User: The target is bacterial exodeoxyribonuclease 7 small subunit.

Target sequence: MPEKTFEQAISELEKIVEELEKGELSLEDSIKRFEKGMKLSKLCNDKLNQVEQKMKKLVKTDDGFQLEIM

Starting minibinder: MSADDSEKKARKFLRIFRKFIKSTKDFWKENLEPLEEDEDFDPDDPEGIEILKTLLEALEVIKELFFETVEAFKELLKELQ

This is the structural model for those sequences.
């Protein structure tokens, strides 16, 4: 099964938050939405961490960290 | 605090979070999506490096807000149970 992209995860999260904000869900459905929202928020954070690490490598390369030591 | 006050706080949080989600999605599409797709960044462009450093600062703030949002979701869920 393919992994969700950041855009897929954050768009689903946006929809969940809109549904919760309307306040028309049953208690059971609201709990399920909160739980999914927490999982999607963690997934979004994980994706942001991945990009952050890539950006840190690019900044280190500009500072000469990869002077040909290899 | 009354039940009405708790519902108002939860709805206000959700409205603020929805706006944060929208802003984060826009920020990602304009600034971070090219990096995830492995589009080339020109390391010889000093203006590009400064942009990257600015994006790293913004990214750190965004990550902290997501962490706080997860904690807020946990607290709201506890109030429902």

All structures and binding effects discussed here are computed predictions, not measurements.

Rank the variant with p.Glu36Asp and p.Lys74Pro against its parent, the starting design: which binds more strongly?

Reply: The parent is predicted to bind far more strongly. In it, binder Glu36 grazes target Lys47, Val51 and Lys54, and binder Lys74 rests on target Met38. The variant has no reliable placement, plausibly because proline disrupts the binder's second helix.

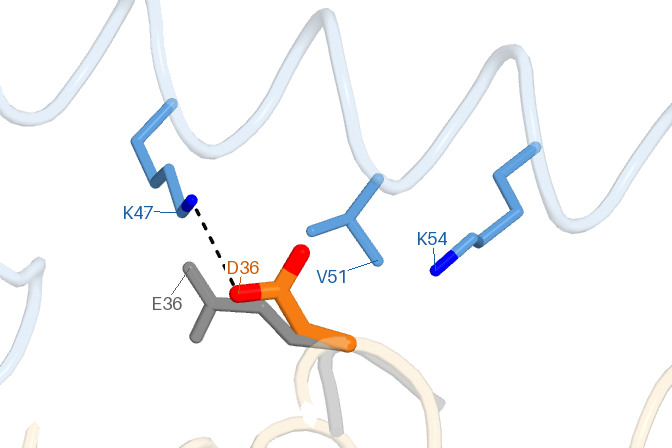
The p.Glu36Asp site, with the old side chain gray, the new one orange, and target Lys47, Val51 and Lys54 blue. The close-ups each come from a single predicted structure, whose polar contacts are dashed; the text follows the consensus of the predictions, so the two can differ.

User: Is the variant with p.Phe17Val, p.Trp28Arg and p.Phe41Met a stronger binder than the parent?

Reply: No, it is predicted to be much weaker. In the parent, Phe17 meets target Leu13 and Val17, Trp28 meets target Phe6, Leu48 and Val51, and loop residue Phe41 meets target Leu58. No convincing complex forms without these rings. Arginine seems ill suited to that nonpolar patch, though its effect is not isolated.

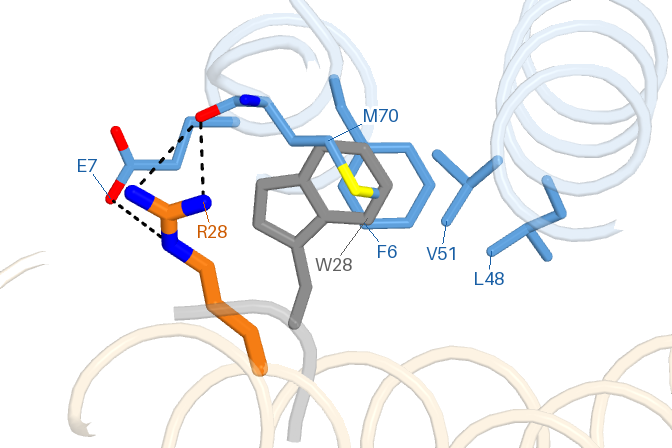
The p.Trp28Arg site with target Phe6, Glu7, Leu48 and Val51.

User: Is p.Lys63Ala with p.Leu77Lys an upgrade or a downgrade?

Reply: A predicted upgrade, and this variant becomes the parent. On the second helix, Lys63 gives up packing against target Leu48, a hydrogen bond to Asn49 and a salt bridge to Glu52, leaving an alanine that just brushes target Asn45. Position 77 loses its contact with target Ile31. The binder shifts, bringing its Phe13 and Leu14 onto target Phe34. A smaller residue at 63 may let the helices settle better, but neither substitution is tested alone.

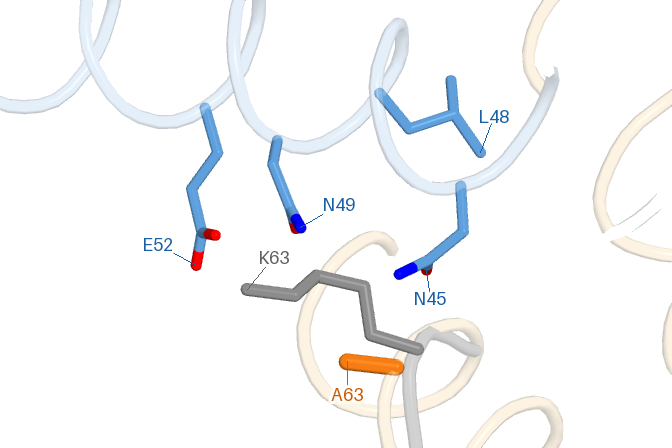
The p.Lys63Ala site with target Asn45, Leu48, Asn49 and Glu52.

User: Would p.Glu36Met and p.Leu80Ile make the binder better?

Reply: Probably not; predicted binding looks unchanged, so the parent stays. Neither residue at 36 holds a contact. Leu80 touches target Ile31, while isoleucine also reaches Leu27, Ser30 and Phe34. The binder moves, however, and its Phe13 and Leu14 leave target Phe34, so gains and losses may cancel.

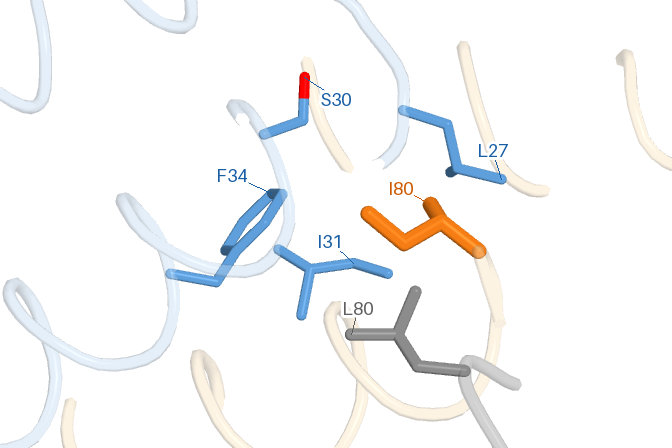
The p.Leu80Ile site with target Leu27, Ser30, Ile31 and Phe34.

User: Which binds more strongly, the parent or the variant with p.Leu32Val and p.Pro43Ile?

Reply: The parent, by a wide predicted margin. Position 32 still touches target Val51, while loop position 43 moves from target Leu58 to Met55. As the binder shifts, its Phe13, Phe17 and Phe20 lose target Met38, Gly37 and Ser41, respectively. Valine's weaker helix preference or the loss of proline's rigidity could be responsible.

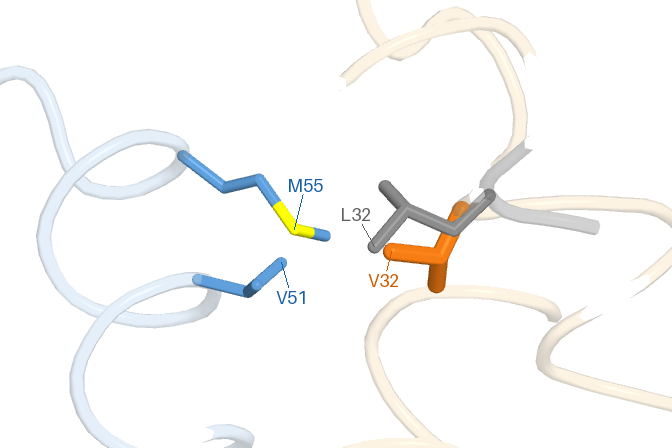
The p.Leu32Val site with target Val51 and Met55.

User: Does combining p.Lys25Arg and p.Leu76Ile give a stronger binder?

Reply: No, a far weaker one in the prediction. The binder repositions, and Arg25 keeps target Ile10 but lacks lysine's salt bridge to Glu14. Ile76 loses leucine's contact with target Phe34, perhaps because a side chain branching nearer the backbone fits poorly there.

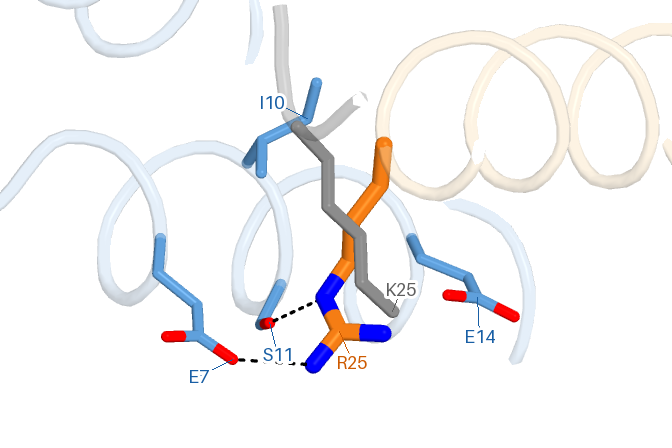
The p.Lys25Arg site with target Ile10 and Glu14.

User: Is the variant with p.Pro43Ile and p.Phe67Val an upgrade or a downgrade?

Reply: A predicted downgrade. Position 43 touches target Leu58 either way, and neither residue at 67 has a lasting target contact, so the contacts do not explain the loss.

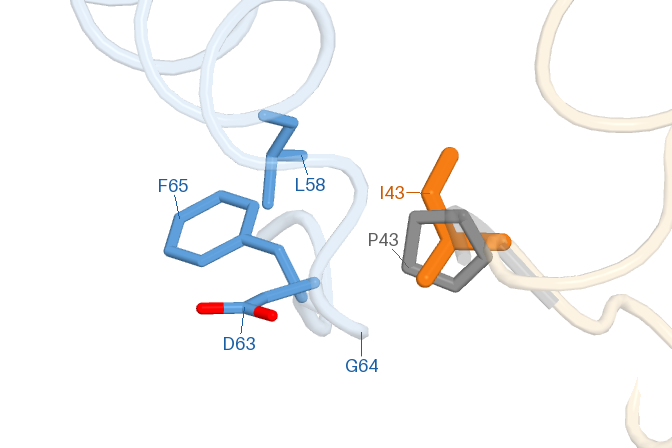
The p.Pro43Ile site with target Leu58 and Phe65.

User: Would p.Lys25Tyr, p.Glu33Asp and p.Leu59Pro improve the binder?

Reply: Probably not; computed binding is far worse, with no dependable bound arrangement. Tyrosine cannot replace the salt bridge from Lys25 to target Glu14, and aspartate retains the negative charge that sits near target Glu7. Leu59 lies against target Leu48 and Glu52, and a proline there probably distorts the second helix.

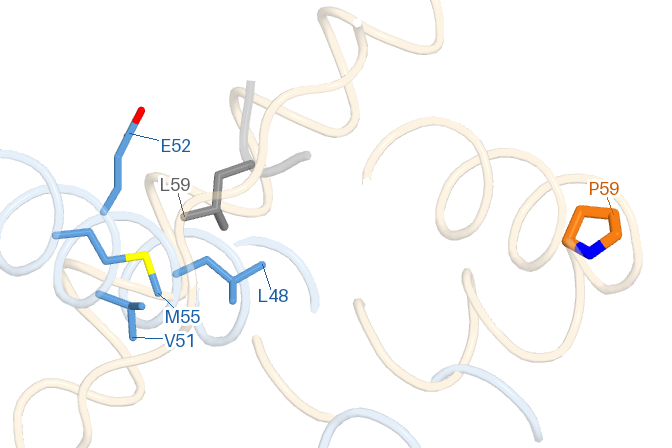
The p.Leu59Pro site, with the variant overlaid on the parent's pose, beside target Leu48 and Glu52.

User: How does p.Phe20Ala with p.Phe73Leu rank against the parent?

Reply: The parent is expected to bind much more strongly. Its Phe20 touches target Ser41, and its Phe73 covers target Phe34, Glu35 and Met38. The variant cannot be placed with confidence, suggesting that taking a ring from each helix removes too much packing surface.

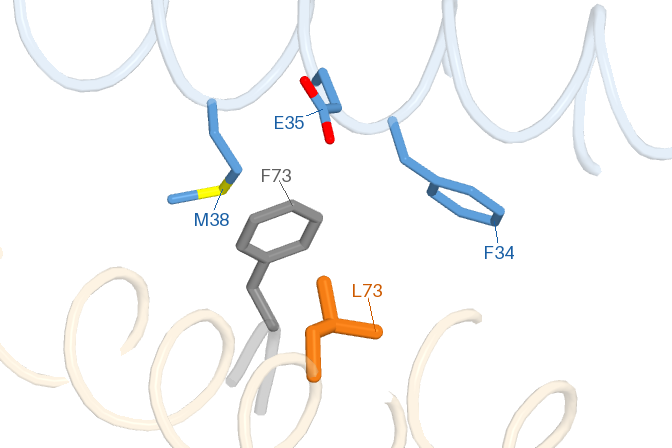
The p.Phe73Leu site, superimposed on the parent's pose, with target Phe34, Glu35 and Met38.

User: Is the variant with p.Phe17Tyr and p.Ile21Met stronger than the parent?

Reply: No, it is modelled as far weaker. Tyr17 keeps target Leu13, Val17 and Gly37 and adds a hydrogen bond to the Gly37 backbone. Met21 extends from target Leu13 to Glu14 and Val17. These added contacts do not explain the drop, although burying a hydroxyl or ordering a flexible methionine can carry a cost.

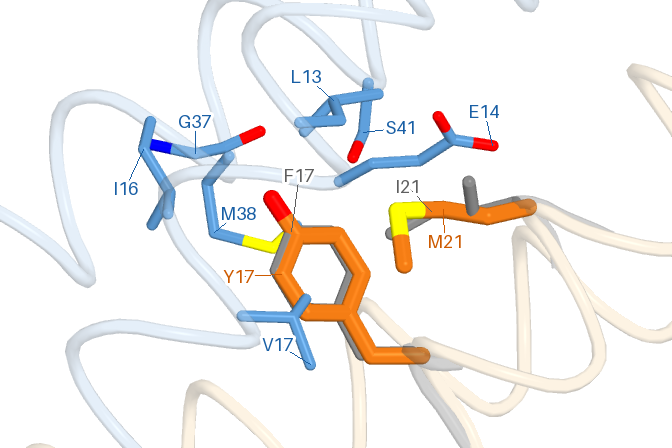
The p.Phe17Tyr and p.Ile21Met sites with target Leu13, Glu14, Val17 and Gly37.

User: Upgrade or downgrade: p.Lys25Arg with p.Phe66Leu?

Reply: A downgrade in predicted binding. Arg25 preserves lysine's contacts, including the salt bridge to target Glu14. Phe66 spans target Ser41, Lys42 and Asn45, whereas leucine reaches only Asn45. That lost coverage is the likelier cause, and a new salt bridge from binder Lys77 to target Glu35 does not rescue the variant.

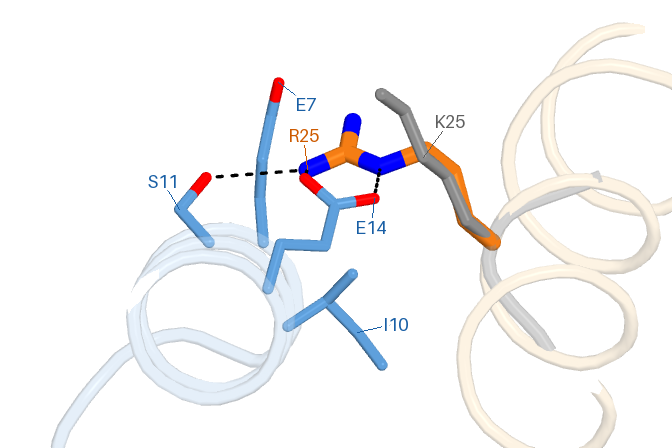
The p.Lys25Arg site with target Glu7, Ile10, Ser11 and Glu14.

User: Would p.Ile21Leu and p.Glu36Met make the binder better?

Reply: Probably, yes; predicted binding improves, and both carry into the new parent. On the first helix, Leu21 keeps target Leu13 and adds Glu14, while position 36 still has no stable contact. The binder shifts: its Phe13 and Leu14 leave target Phe34, its Leu14 meets target Val17 and Glu21, and its Trp28 reaches target Leu48. Leucine's shape and helix preference may help, though its effect is not isolated.

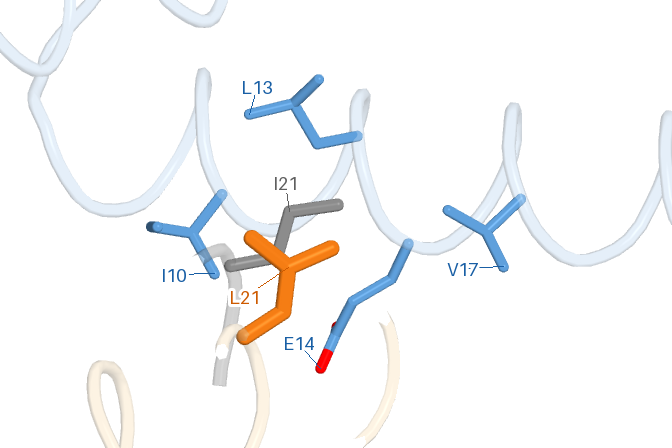
The p.Ile21Leu site with target Leu13 and Glu14.

User: Rank the variant with p.Lys25Tyr, p.Lys53His and p.Lys74Trp against this parent.

Reply: The parent is predicted to be far stronger. Its Lys25 and Lys53 form salt bridges with target Glu14 and Asp63; their replacements lose these and only skim target Ile10 and Val59. Trp74 loses lysine's contact with target Met38, and the binder moves. Losing charge pairing with the acidic residues plausibly contributes.

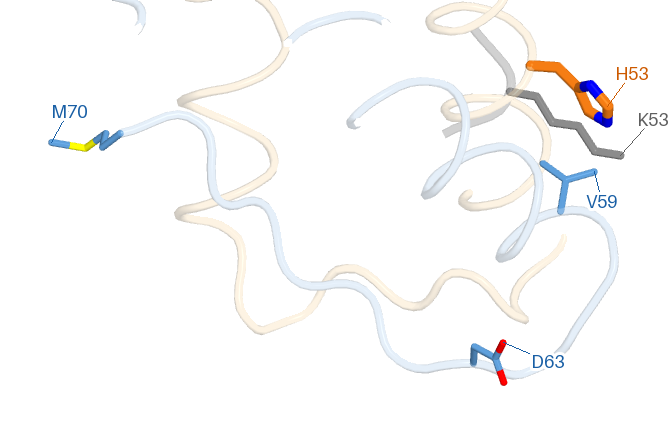
The p.Lys53His site with target Val59 and Asp63.

User: Is the variant with p.Leu56Ile and p.Phe66Ala a stronger binder?

Reply: No, it is computed to be much weaker, with no trustworthy pose. In the parent, Leu56 contacts target Glu52, Met55 and Lys56, and Phe66 nestles among target Phe6, Ile10, Ser41, Cys44, Asn45 and Leu48. Alanine cannot fill that space, making it the main suspect.

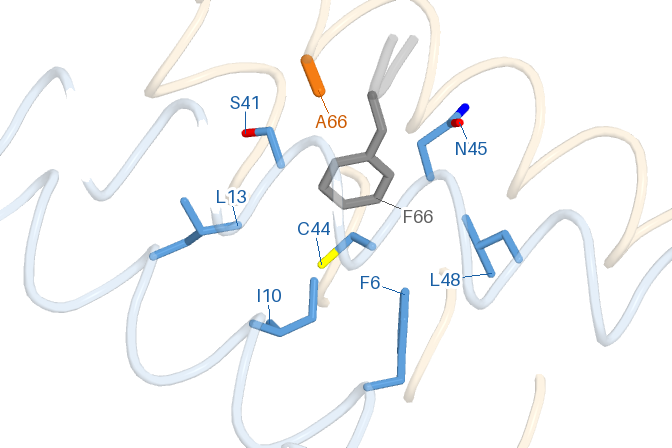
The p.Phe66Ala site, overlaid on the parent's pose, with target Phe6, Ile10, Cys44 and Leu48.

User: Is p.Glu33Val with p.Phe66Ala an upgrade or a downgrade?

Reply: A large predicted downgrade. Val33 removes a like charge near target Glu7, but Ala66 retains only a glancing contact with target Asn45. The binder shifts, and its Leu59 and Ile62 lose target Met55 and Leu48, respectively. The shared substitution in this variant and the previous one points to a need for the ring at 66.

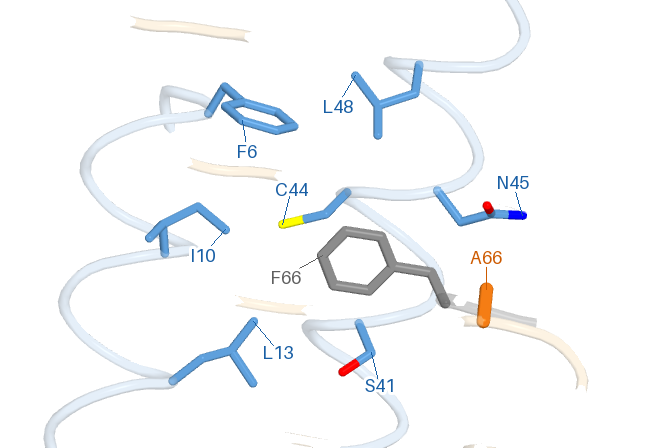
The p.Phe66Ala site with target Phe6, Ser41, Asn45 and Leu48.

User: Would p.Lys25Arg, p.Leu56Ile and p.Leu80Ile improve the binder?

Reply: Probably, yes; this variant is predicted to bind better and becomes the parent. Arg25 keeps target Ile10 and the Glu14 salt bridge and adds a hydrogen bond to target Ser11. Ile56 retains target Met55 and Lys56 but releases Glu52, which binder Leu59 picks up along with target Val51. Ile80 keeps leucine's partners. Arginine's extra hydrogen-bonding capacity may help in this pose, but each substitution also appears in a variant that fails to improve, so none earns the credit alone.

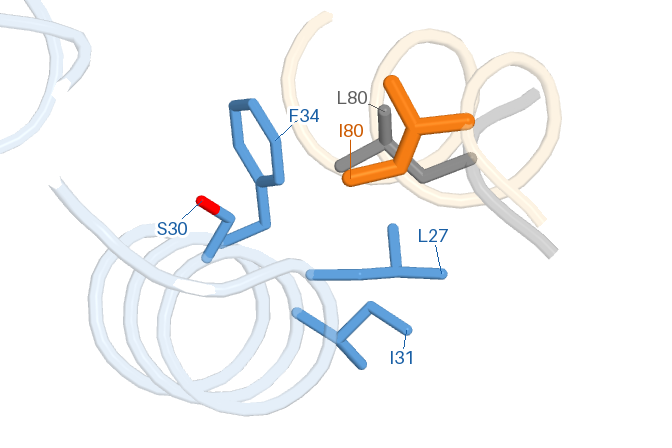
The p.Leu80Ile site beside target Leu27, Ser30, Ile31 and Phe34.

User: Which binds more strongly, this parent or the variant with p.Phe13Arg, p.Pro43Ile and p.Ile49Arg?

Reply: The parent, by far, according to the prediction. Its Phe13 has no persistent target contact, and its Pro43 and Ile49 only brush target Phe65 and Val59. Such light contacts do not explain why the variant lacks a credible pose; the binder's own fold may suffer.

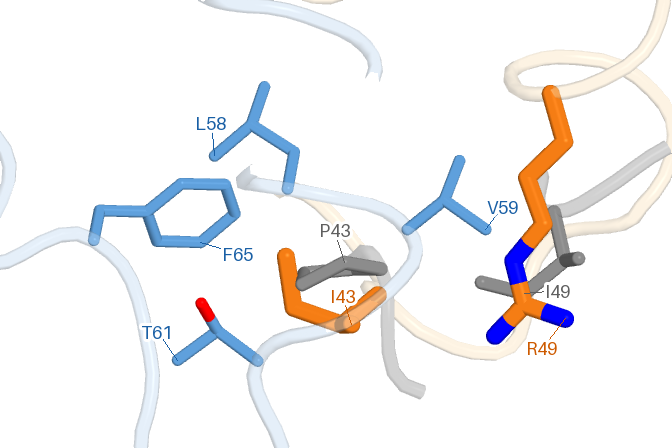
The p.Pro43Ile and p.Ile49Arg sites, overlaid on the parent's pose, with target Leu58, Val59 and Phe65.

User: Does p.Pro43Ile with p.Glu64Lys give a stronger binder?

Reply: No, predicted binding is much weaker. Ile43 trades a faint contact with target Phe65 for packing against Met55 and Leu58, while position 64 loses its light touch on target Asn45. The binder shifts, separating its Trp28 from target Glu7 and its Leu32 from target Met55. The altered loop may favor a poorer overall fit, though the charge reversal could also matter.

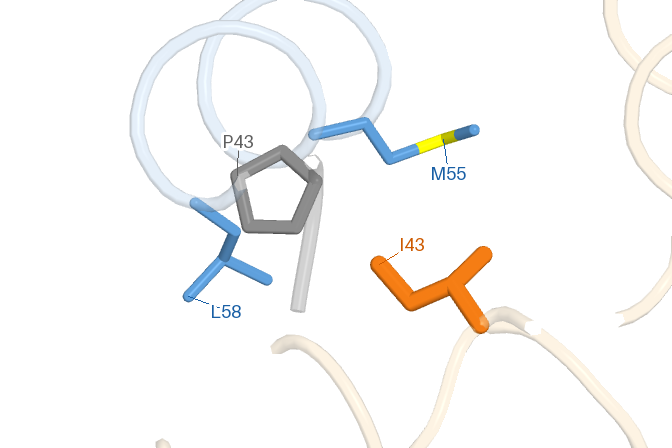
The p.Pro43Ile site, with the parent overlaid on the variant's pose, beside target Met55 and Leu58.

User: Is the variant with p.Arg15Lys, p.Phe73Asn and p.Ile80Val an upgrade or a downgrade?

Reply: A steep predicted downgrade. Position 15 loses a marginal contact with target Glu21. Phe73 covers target Phe34, Gly37 and Met38, but asparagine keeps only Met38. Val80 keeps target Ile31 while losing Leu27, Ser30 and Phe34. The binder shifts, and the smaller side chains probably leave this largely nonpolar patch poorly covered.

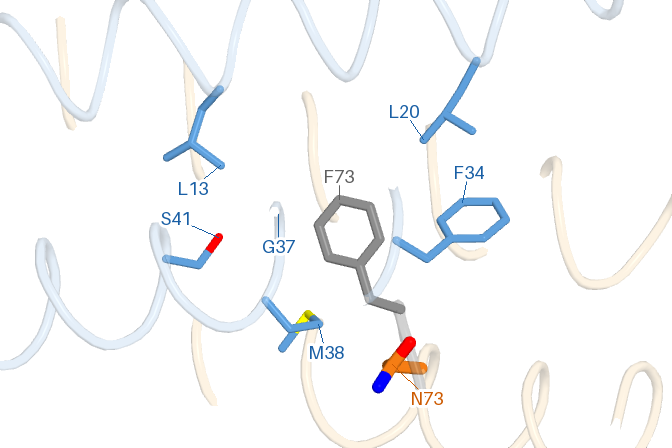
The p.Phe73Asn site with target Phe34, Gly37 and Met38.

User: Which design is best overall, and what does this target want from a binder?

Reply: The best carries p.Ile21Leu, p.Lys25Arg, p.Glu36Met, p.Leu56Ile, p.Lys63Ala, p.Leu77Lys and p.Leu80Ile. It is predicted to bind far better than the start, with a confidently modelled interface.

Final sequence: MSADDSEKKARKFLRIFRKFLKSTRDFWKENLEPLMEDEDFDPDDPEGIEILKTLIEALEVIAELFFETVEAFKELKKEIQ

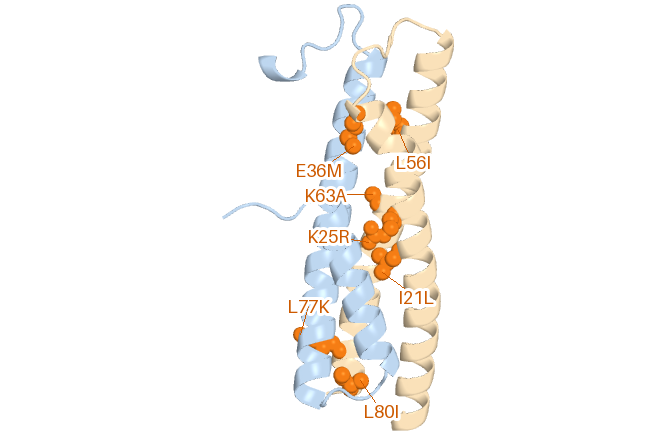
The whole final complex, with the target pale blue, the binder pale orange and side chains that differ from the start as orange spheres.

The predictions favor two helices presenting a long nonpolar face with aromatic anchors. Binder Phe66 sits among target Phe6, Ile10, Cys44 and Leu48, and binder Phe73 covers target Phe34 and Met38. On the first helix, Phe17 meets target Leu13 and Val17, and Trp28 meets target Phe6 and Leu48. Aliphatic side chains complete the face: Leu21 on target Leu13, Leu32 and Ile56 on target Met55, Leu59 on target Val51, and Ile80 on target Ile31 and Phe34. A small residue at 63 appears to suit this fit.

Around that face, the predictions favor positive side chains, with binder Arg18, Arg25 and Lys77 pairing with target Glu21, Glu14 and Glu35, respectively.

They disfavor shrinking the aromatic anchors, putting proline in the second helix, placing tyrosine at 25 and replacing loop Pro43 with isoleucine. Because every variant combines substitutions, these preferences for individual positions remain inferences.